A methionine on an exposed strand of a bacterial cytidine deaminase sits in the middle of this binding site, offering a partner both backbone hydrogen bonds and a greasy side chain. Here the partner is an 81-residue minibinder, followed through a series of variants. All structures and binding effects described are computed, and none is measured.

The target: MKSINGKSLIRHALSAMKQAYAPYSRFRVGAAVLTGDGTVFTGCNVENASYGLTTCAERVAIQTAVAHGCRTIQAIAVVAPGNSPPTPCGACRQVLAEFATPETPVFMASARRPRVISMSTLGNLFPLQFDLPTTRKE

The starting binder: QSERERRFQERAFENAARAVKRYLRRNGIDADFIIINRFQEGGLVPAIVFRNEGDGRRLLVAFRFRARPDATLDTLEIRRF

The predicted pose of the binder on its target:
């Protein structure tokens, strides 16, 4: 298993952020996923005037990977222009959890300070004790 | 996941970033990036500092912080490599 380079994945997410379509919120987000075969797929948020049709950057990246036949996600990076590193929203965490494990690293950075990277794991961001009945076993 | 938990994690992250950067400056350490772990149990905030070398990474410093309820930090350990 190869070392996962969070800096590189953040760089891909930063590039993807530039393509975001966010005319309603004015808040651009970029994401990148590393798949099991070593390929990187990227995404950016794509908003829609119909509220429920907006797609987050993480979902775009994950769904792009799946559409190319890659169903194992080894890492994800997310960037946004806020003062602090963004965190994935609950829906995006659930989408990522379908193709990843609790140990999967999540790298987060502000586009304003991309060299200071926040890291966690999917399990820490989506704790089992607080969520779904199917994840609560004790 | 509450707004209170989010603000706490944000403050702890910023305090850790500041502490790491101060240490690097004080010790003349030139680093390429800092990784700060968030959302750890017990208020732990580990941080790791790297330099890129070729196609690999060299670990320079590792920190173990503990965030108090007000997000100020206790420094538990600093290790240089």
């Amino acid at each position: 298993m190869k070392s996962i380079n969070g800096k590189s994945l953040i760089r891909h997410a930063l590039s993807a952020m530039k393509q975001a379509y966010a005319p309603y919120s004015r808040f651009r987000v970029g994401a990148a996923v590393l798949t099991g075969d070593g390929t990187v797929f990227t995404g950016c948020n794509v908003e829609n005037a119909s509220y429920g049709l907006t797609t987050c950057a993480e979902r775009v990246a994950i769904q792009t990977a799946v559409a190319h036949g890659c169903r194992t996600i080894q890492a994800i990076a997310v960037v946004a222009p806020g003062n602090s590193p963004p965190t994935p929203c609950g829906a995006c965490r659930q989408v990522l959890a379908e193709f990843a494990t609790p140990e999967t690293p999540v790298f987060m950075a502000s586009a304003r300070r991309p060299r200071v990277i926040s890291m966690s794991t999917l399990g820490n961001l989506f704790p089992l004790q607080f969520d779904l009945p199917t994840t609560r076993k004790e | 996941q509450s707004e209170r938990e989010r603000r706490f994690q944000e403050r702890a992250f910023e305090n850790a970033a500041r502490a790491v950067k101060r240490y690097l400056r004080r010790n003349g350490i030139d680093a390429d990036f800092i990784i700060i772990n968030r959302f750890q149990e017990g208020g732990l905030v580990p941080a790791i500092v790297f330099r890129n070398e070729g196609d690999g990474r060299r670990l320079l410093v590792a920190f173990r912080f503990r965030a108090r309820p007000d997000a100020t930090l206790d420094t538990l350990e600093i290790r240089r490599f």

The binder lays its first strand alongside the target's, with Ile34 and Ile36 pairing backbone to backbone with target Arg115, Ile117 and that methionine, Met119. From the binder's first helix, Phe13 rests on target Pro85, Val116 and Ser118. Each trial makes its swaps in the current lead, the best binder so far.

The first trial is Arg38Gln, a predicted improvement on the starting design. In the loop after the binder's first strand, arginine leans on target Ser118 and hydrogen bonds with it, while its backbone bonds to Met119 and Ser120. Glutamine keeps only the backbone bond to Met119, so the contacts don't explain the gain. Perhaps a smaller, neutral side chain sits more easily here. Gln38 is carried forward.

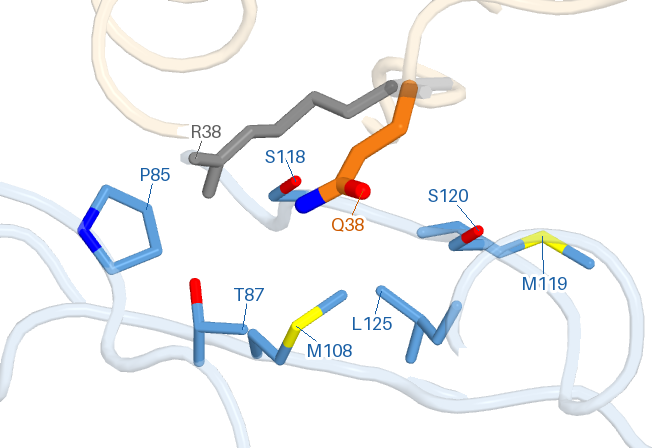
Arg38Gln, with the old side chain in gray, the new one in orange, and target residues including Ser118, Met119 and Ser120 in blue. In every panel, a dashed line is a polar contact in that particular model; a bond that most other predictions lack is treated as absent in the text.

One would expect the Gln38Tyr variant to bind far more weakly than the current lead. Where glutamine holds its backbone bond to target Met119, the tyrosine variant cannot be placed on the target with confidence. A large, rigid ring may be too much for this loop. Glutamine stays.

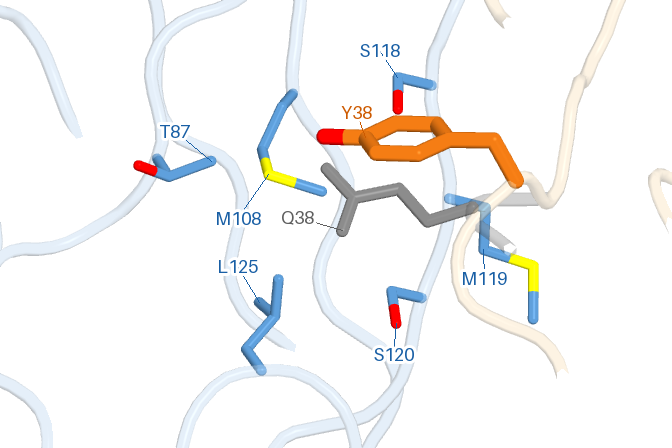
Gln38Tyr beside target Ser118, Met119, Ser120 and Leu125.

For binding to the target, Asn52Glu is predicted to be beneficial. Asparagine, on the binder's second strand, only grazes target Lys7. Glutamate is longer by a carbon and negatively charged, and it both lies against the lysine and forms a salt bridge with it. That reach and charge plausibly account for the gain, and Glu52 joins the current lead.

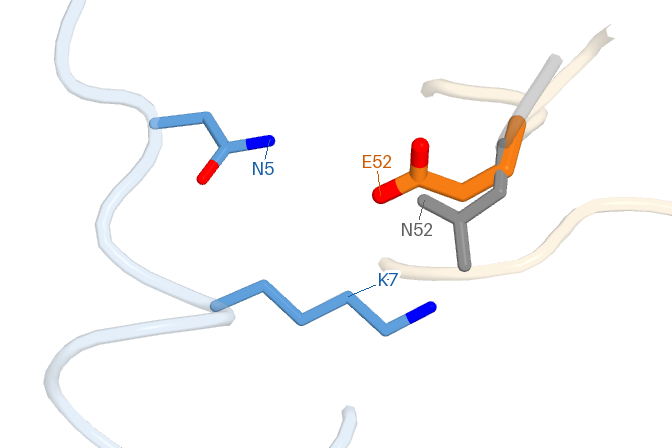
Asn52Glu with target Asn5 and Lys7.

Taken as a pair, Phe13His/Ile36Val is expected to bind much less tightly than the current lead. Histidine puts a smaller, polar ring where phenylalanine covers target Pro85, Val116 and Ser118, while valine trims a residue in the paired strand. No reliable binding arrangement emerges, and either swap could be responsible. Both are dropped.

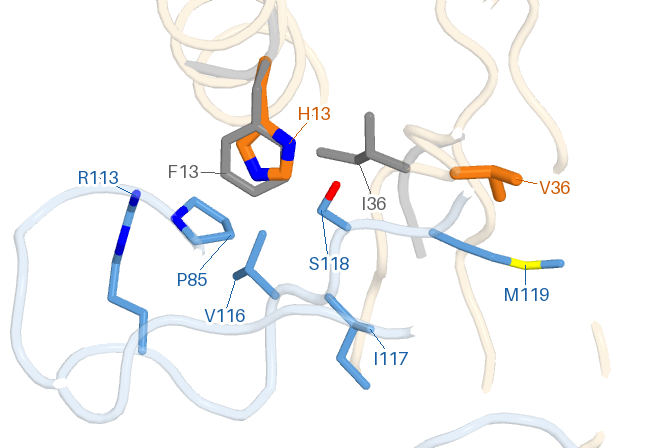
Phe13His/Ile36Val laid onto the earlier design's pose, near target Pro85, Val116, Ile117, Ser118 and Met119.

For Phe13Arg/Arg57Phe, the modelled interface binds far worse, and the binder's position is again uncertain. Arginine brings a charge to the largely nonpolar patch around target Pro85 and Val116. Binder Arg57, on the third strand, only brushes target Asn5 before the swap, so losing Phe13 is the likelier cause, though this trial cannot separate the two. Neither swap is kept.

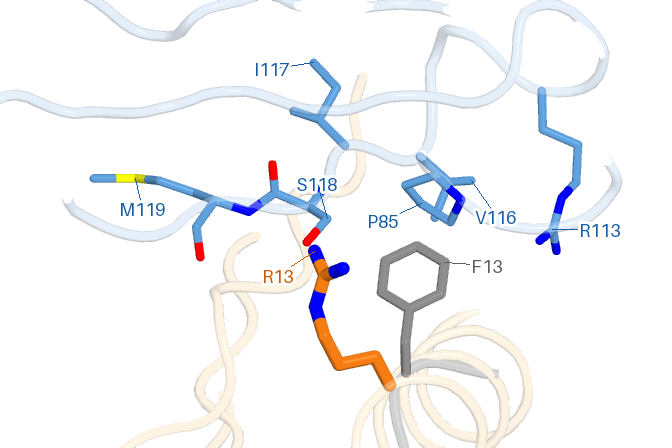
Phe13Arg, with the variant laid onto the earlier design's pose, facing target Pro85, Val116 and Ser118.

Carrying Ile36Leu, the binder forms a predicted interaction far weaker than that of the current lead. Isoleucine bonds through its backbone to target Ile117 and Met119, whereas the leucine variant finds no convincing fit. Leucine has the same atoms but branches farther from the backbone, which suggests that isoleucine's particular shape helps hold the strand ready for pairing. Ile36 remains.

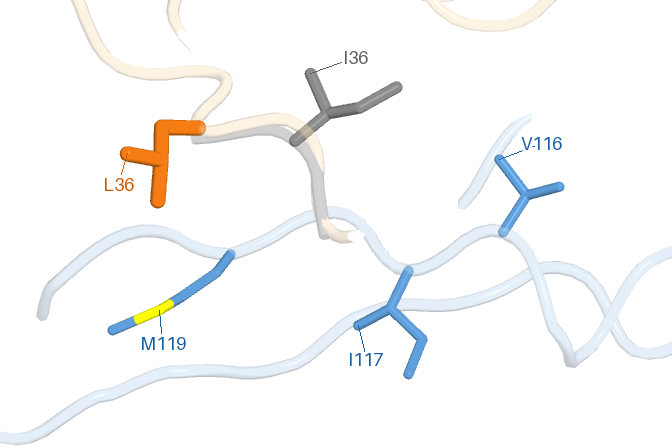
Ile36Leu alongside target Val116, Ile117 and Met119.

The next trial, Phe33Met, is a large computed regression. On the binder's first strand, phenylalanine lies against target Lys7 and Arg115. Methionine touches both and adds Ile117, so the list of neighbors doesn't explain the loss. A flat, rigid ring may support those long target side chains better than a flexible one can. The phenylalanine is retained.

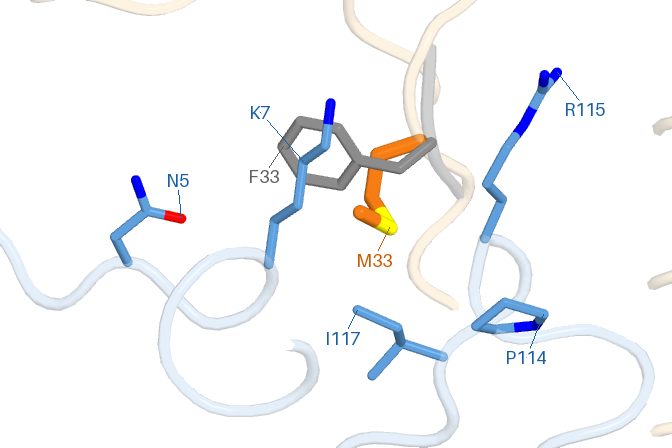
Phe33Met among target Lys7, Arg115 and Ile117.

One would expect Ile36Phe to bind the target much more weakly than the current lead does. The pairing with target Ile117 and Met119 gives way to a complex too uncertain to interpret. Phenylalanine and leucine are both hydrophobic, so greasiness alone appears insufficient at this position. The swap is set aside.

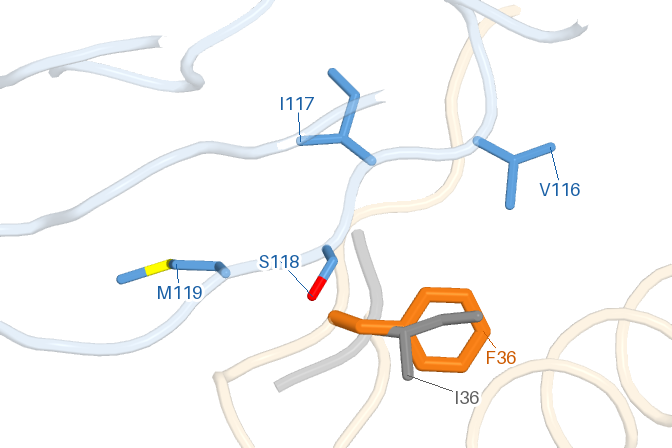
Ile36Phe laid onto the earlier design's pose, by target Val116, Ile117, Ser118 and Met119.

For predicted binding, Phe39Pro/Ile48Arg is strongly beneficial. Proline gives up the contacts that binder Phe39 makes from its loop to target Thr87 and Leu125. On the second strand, arginine just reaches target Met119, where isoleucine has no lasting contact. Elsewhere, binder Arg57 gains a hydrogen bond to the backbone of target Ile4, and binder Glu52 loses its salt bridge to target Lys7.

These contacts hardly explain so large a gain. Proline may stiffen the loop, or arginine may suit its surroundings better than isoleucine, but neither can be credited alone. Both enter the current lead.

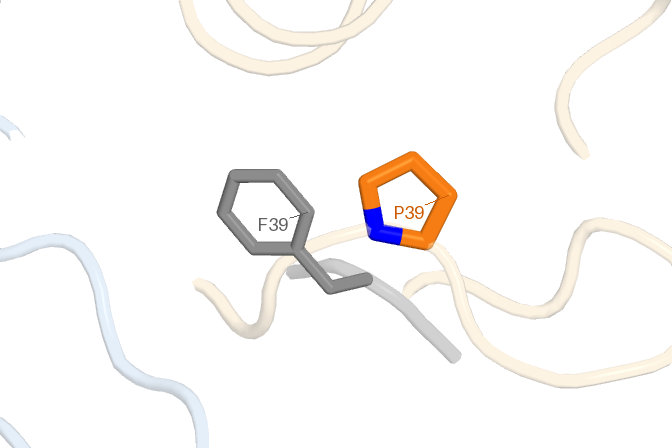
Phe39Pro, with the old binder laid onto the new pose and no target residue close enough to be drawn.

Taken alone, Glu14Arg is predicted to bind about as tightly as the current lead. Reversing this charge on the binder's first helix removes a salt bridge to target Arg113, and binder Arg57 lets go of target Ile4. In return, binder Ile34 settles against target Val116, binder Glu52 regains target Lys7, and binder Lys21 no longer sits near the like charge of Arg113. The changes may simply cancel, and Glu14 stays.

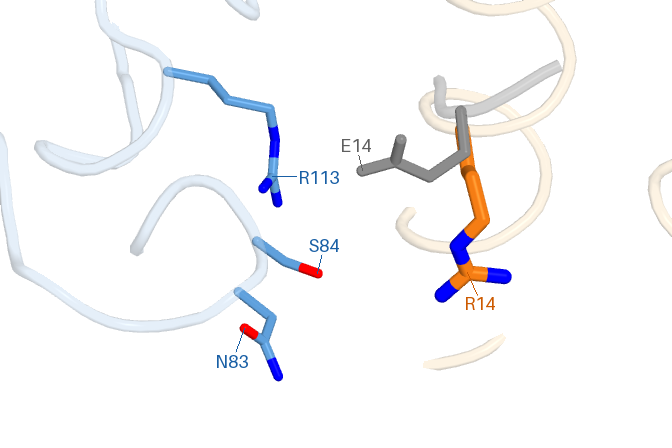
Glu14Arg near target Asn83, Ser84 and Arg113.

For the Arg48His variant, the modelled interface binds much the same. Arginine's glancing touch on target Met119 disappears, and histidine makes no lasting contact in its place. That touch seems to be worth little, and the position apparently doesn't require arginine. The current lead is unchanged.

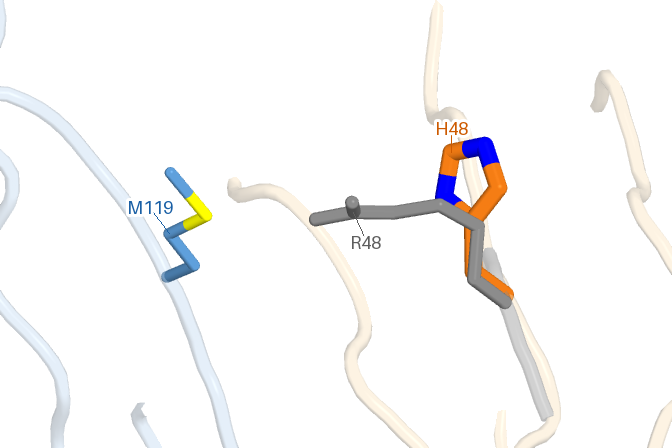
Arg48His with target Met119.

With Glu14Tyr/Ile36Asp, the binder's computed interaction is far weaker than that of the current lead. Tyrosine trades the salt bridge to target Arg113 for hydrogen bonds with Ser84 and the backbone of Asn83. Aspartate touches target Met119 but loses the backbone pairing that isoleucine has.

The whole binder shifts. Its Asp30 and Asp32 form salt bridges with target Arg115 and Lys7, while its Phe33 leaves both and its Ile34 unpairs from Arg115. Given the other trials at position 36, aspartate is the stronger suspect, although it isn't tested alone. Both swaps are discarded.

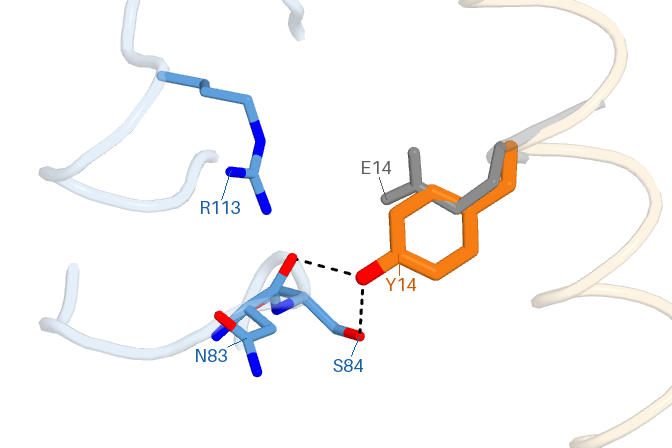
Glu14Tyr beside target Asn83, Ser84 and Arg113.

Glu10Tyr brings essentially no predicted change from the current lead. From the binder's first helix, either side chain rests on target Ser84, and the variant loses the bond between binder Arg57 and target Ile4. A small polar serine probably offers an aromatic ring little extra surface to cover. Glu10 is kept.

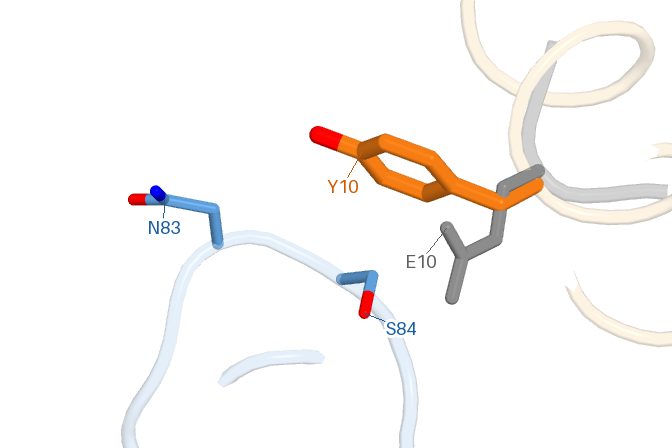
Glu10Tyr next to target Asn83 and Ser84.

One would expect Glu14Lys/Asp32Leu to bind more weakly than the current lead. Lysine forfeits the salt bridge to target Arg113 and only skims Asn83 and Ser84. Leucine, like the aspartate it replaces on the first strand, scarcely meets target Arg115, and binder Glu52 recovers its bridge to target Lys7. Since arginine at position 14 is tolerated, the lost bridge alone is an unconvincing explanation, and the cause remains open. Neither swap goes forward.

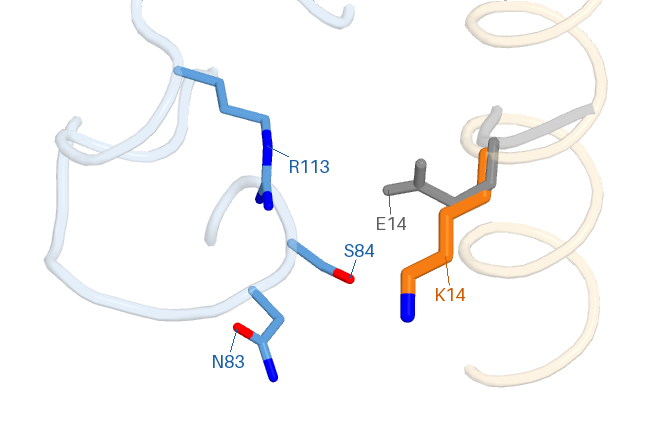
Glu14Lys with target Asn83, Ser84 and Arg113.

For binding to the target, Gln38Pro/Arg64Ala is computed to be detrimental. Proline keeps glutamine's contact with target Ser120, but it has no amide hydrogen to donate, and the backbone bond to Met119 is gone. Binder Asn37 picks up a bond to that backbone instead, among other small rearrangements. Position 64, on the binder's third strand, has no lasting target contact either way. That points toward proline, though alanine could act through the binder's fold. The pair is dropped.

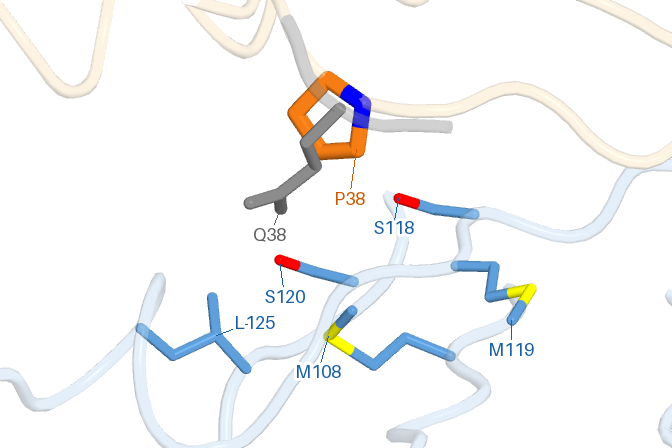
Gln38Pro near target Ser118, Met119 and Ser120.

On its own, Ala17Asp is expected to bind roughly as tightly as the current lead. Alanine, on the binder's first helix, hardly reaches target Val116. Aspartate presses against it and adds a salt bridge to Arg113, while binder Arg57 loses its bond to target Ile4. The cost of stripping water from a carboxylate may offset the new attraction. Alanine stays.

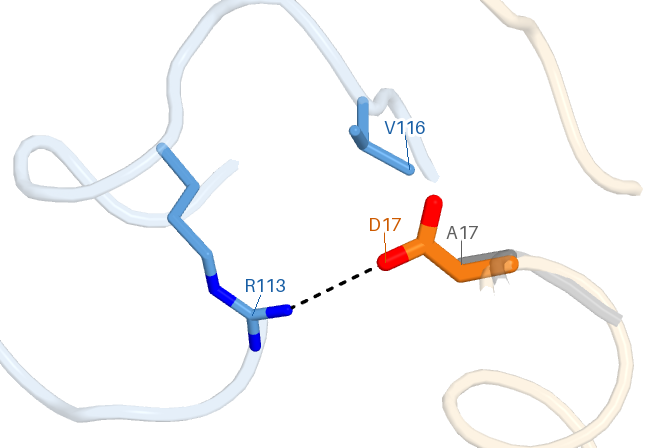
Ala17Asp facing target Arg113 and Val116.

For Ile34Asn, the predicted interface binds far worse. Isoleucine pairs with the backbone of target Arg115 and Ile117, but asparagine holds no lasting contact and the binder moves. Asparagine has the same backbone groups to offer, so the likely trouble is that this small polar side chain supports the strand less well. The swap is not kept.

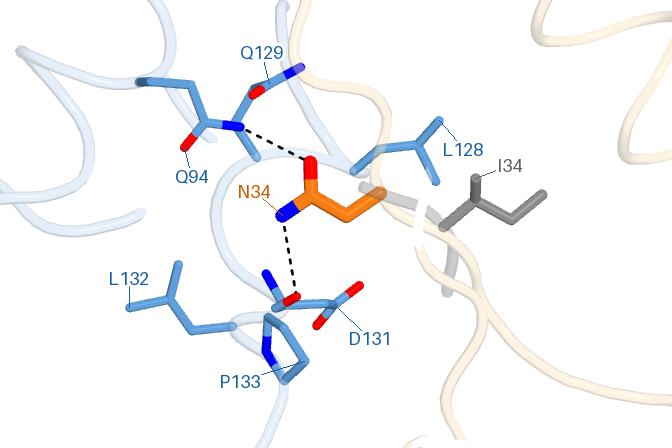
Ile34Asn, with the old binder laid onto the new pose, near target Gln94, Leu128, Gln129, Asp131, Leu132 and Pro133.

Carrying Arg57Gln, the binder forms a modelled interaction that about matches that of the current lead. Arginine's hydrogen bond to the backbone of target Ile4 is replaced by glutamine resting on Asn5. That bond also vanishes in other neutral trials, so it probably contributes little. Arg57 remains.

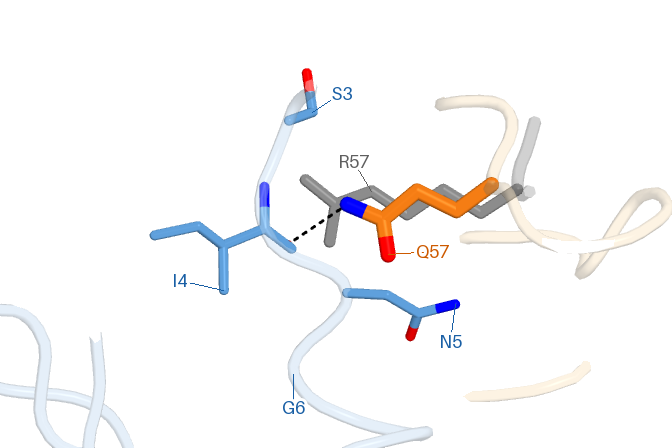
Arg57Gln beside target Ser3, Ile4, Asn5 and Gly6.

The best design overall carries Arg38Gln/Phe39Pro/Ile48Arg/Asn52Glu. It is predicted to bind far better than the start, with a confidently modelled interface in which binder Glu52 forms its salt bridge with target Arg11.

Its sequence: QSERERRFQERAFENAARAVKRYLRRNGIDADFIIINQPQEGGLVPARVFREEGDGRRLLVAFRFRARPDATLDTLEIRRF

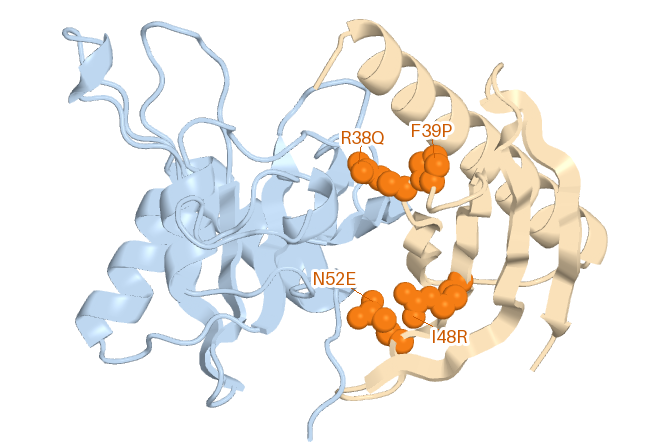
The whole final complex, with the target in pale blue, the binder in pale orange and the side chains that differ from the start as orange spheres.

What the predictions favor most is a binder strand paired with the backbone of target Arg115, Ile117 and Met119. They prefer isoleucine at binder positions 34 and 36, with Ile35 between them lying on target Ile117 and Met119. Beside this pairing they favor an aromatic ring at binder position 33, against target Lys7 and Arg115, and probably phenylalanine at 13, over target Pro85 and Val116, though that position is only varied in double swaps.

Around this core, the preferred binder has glutamine at 38, glutamate at 52 near the target's positively charged helix, and proline at 39 together with arginine or histidine at 48. Positions 10, 14, 17 and 57 each tolerate a swap without gaining from it. The things to avoid are tyrosine at 38, methionine at 33, asparagine at 34 and even a close relative of isoleucine at 36. In these predictions, new contacts around the rim do not make up for a disturbed strand pairing.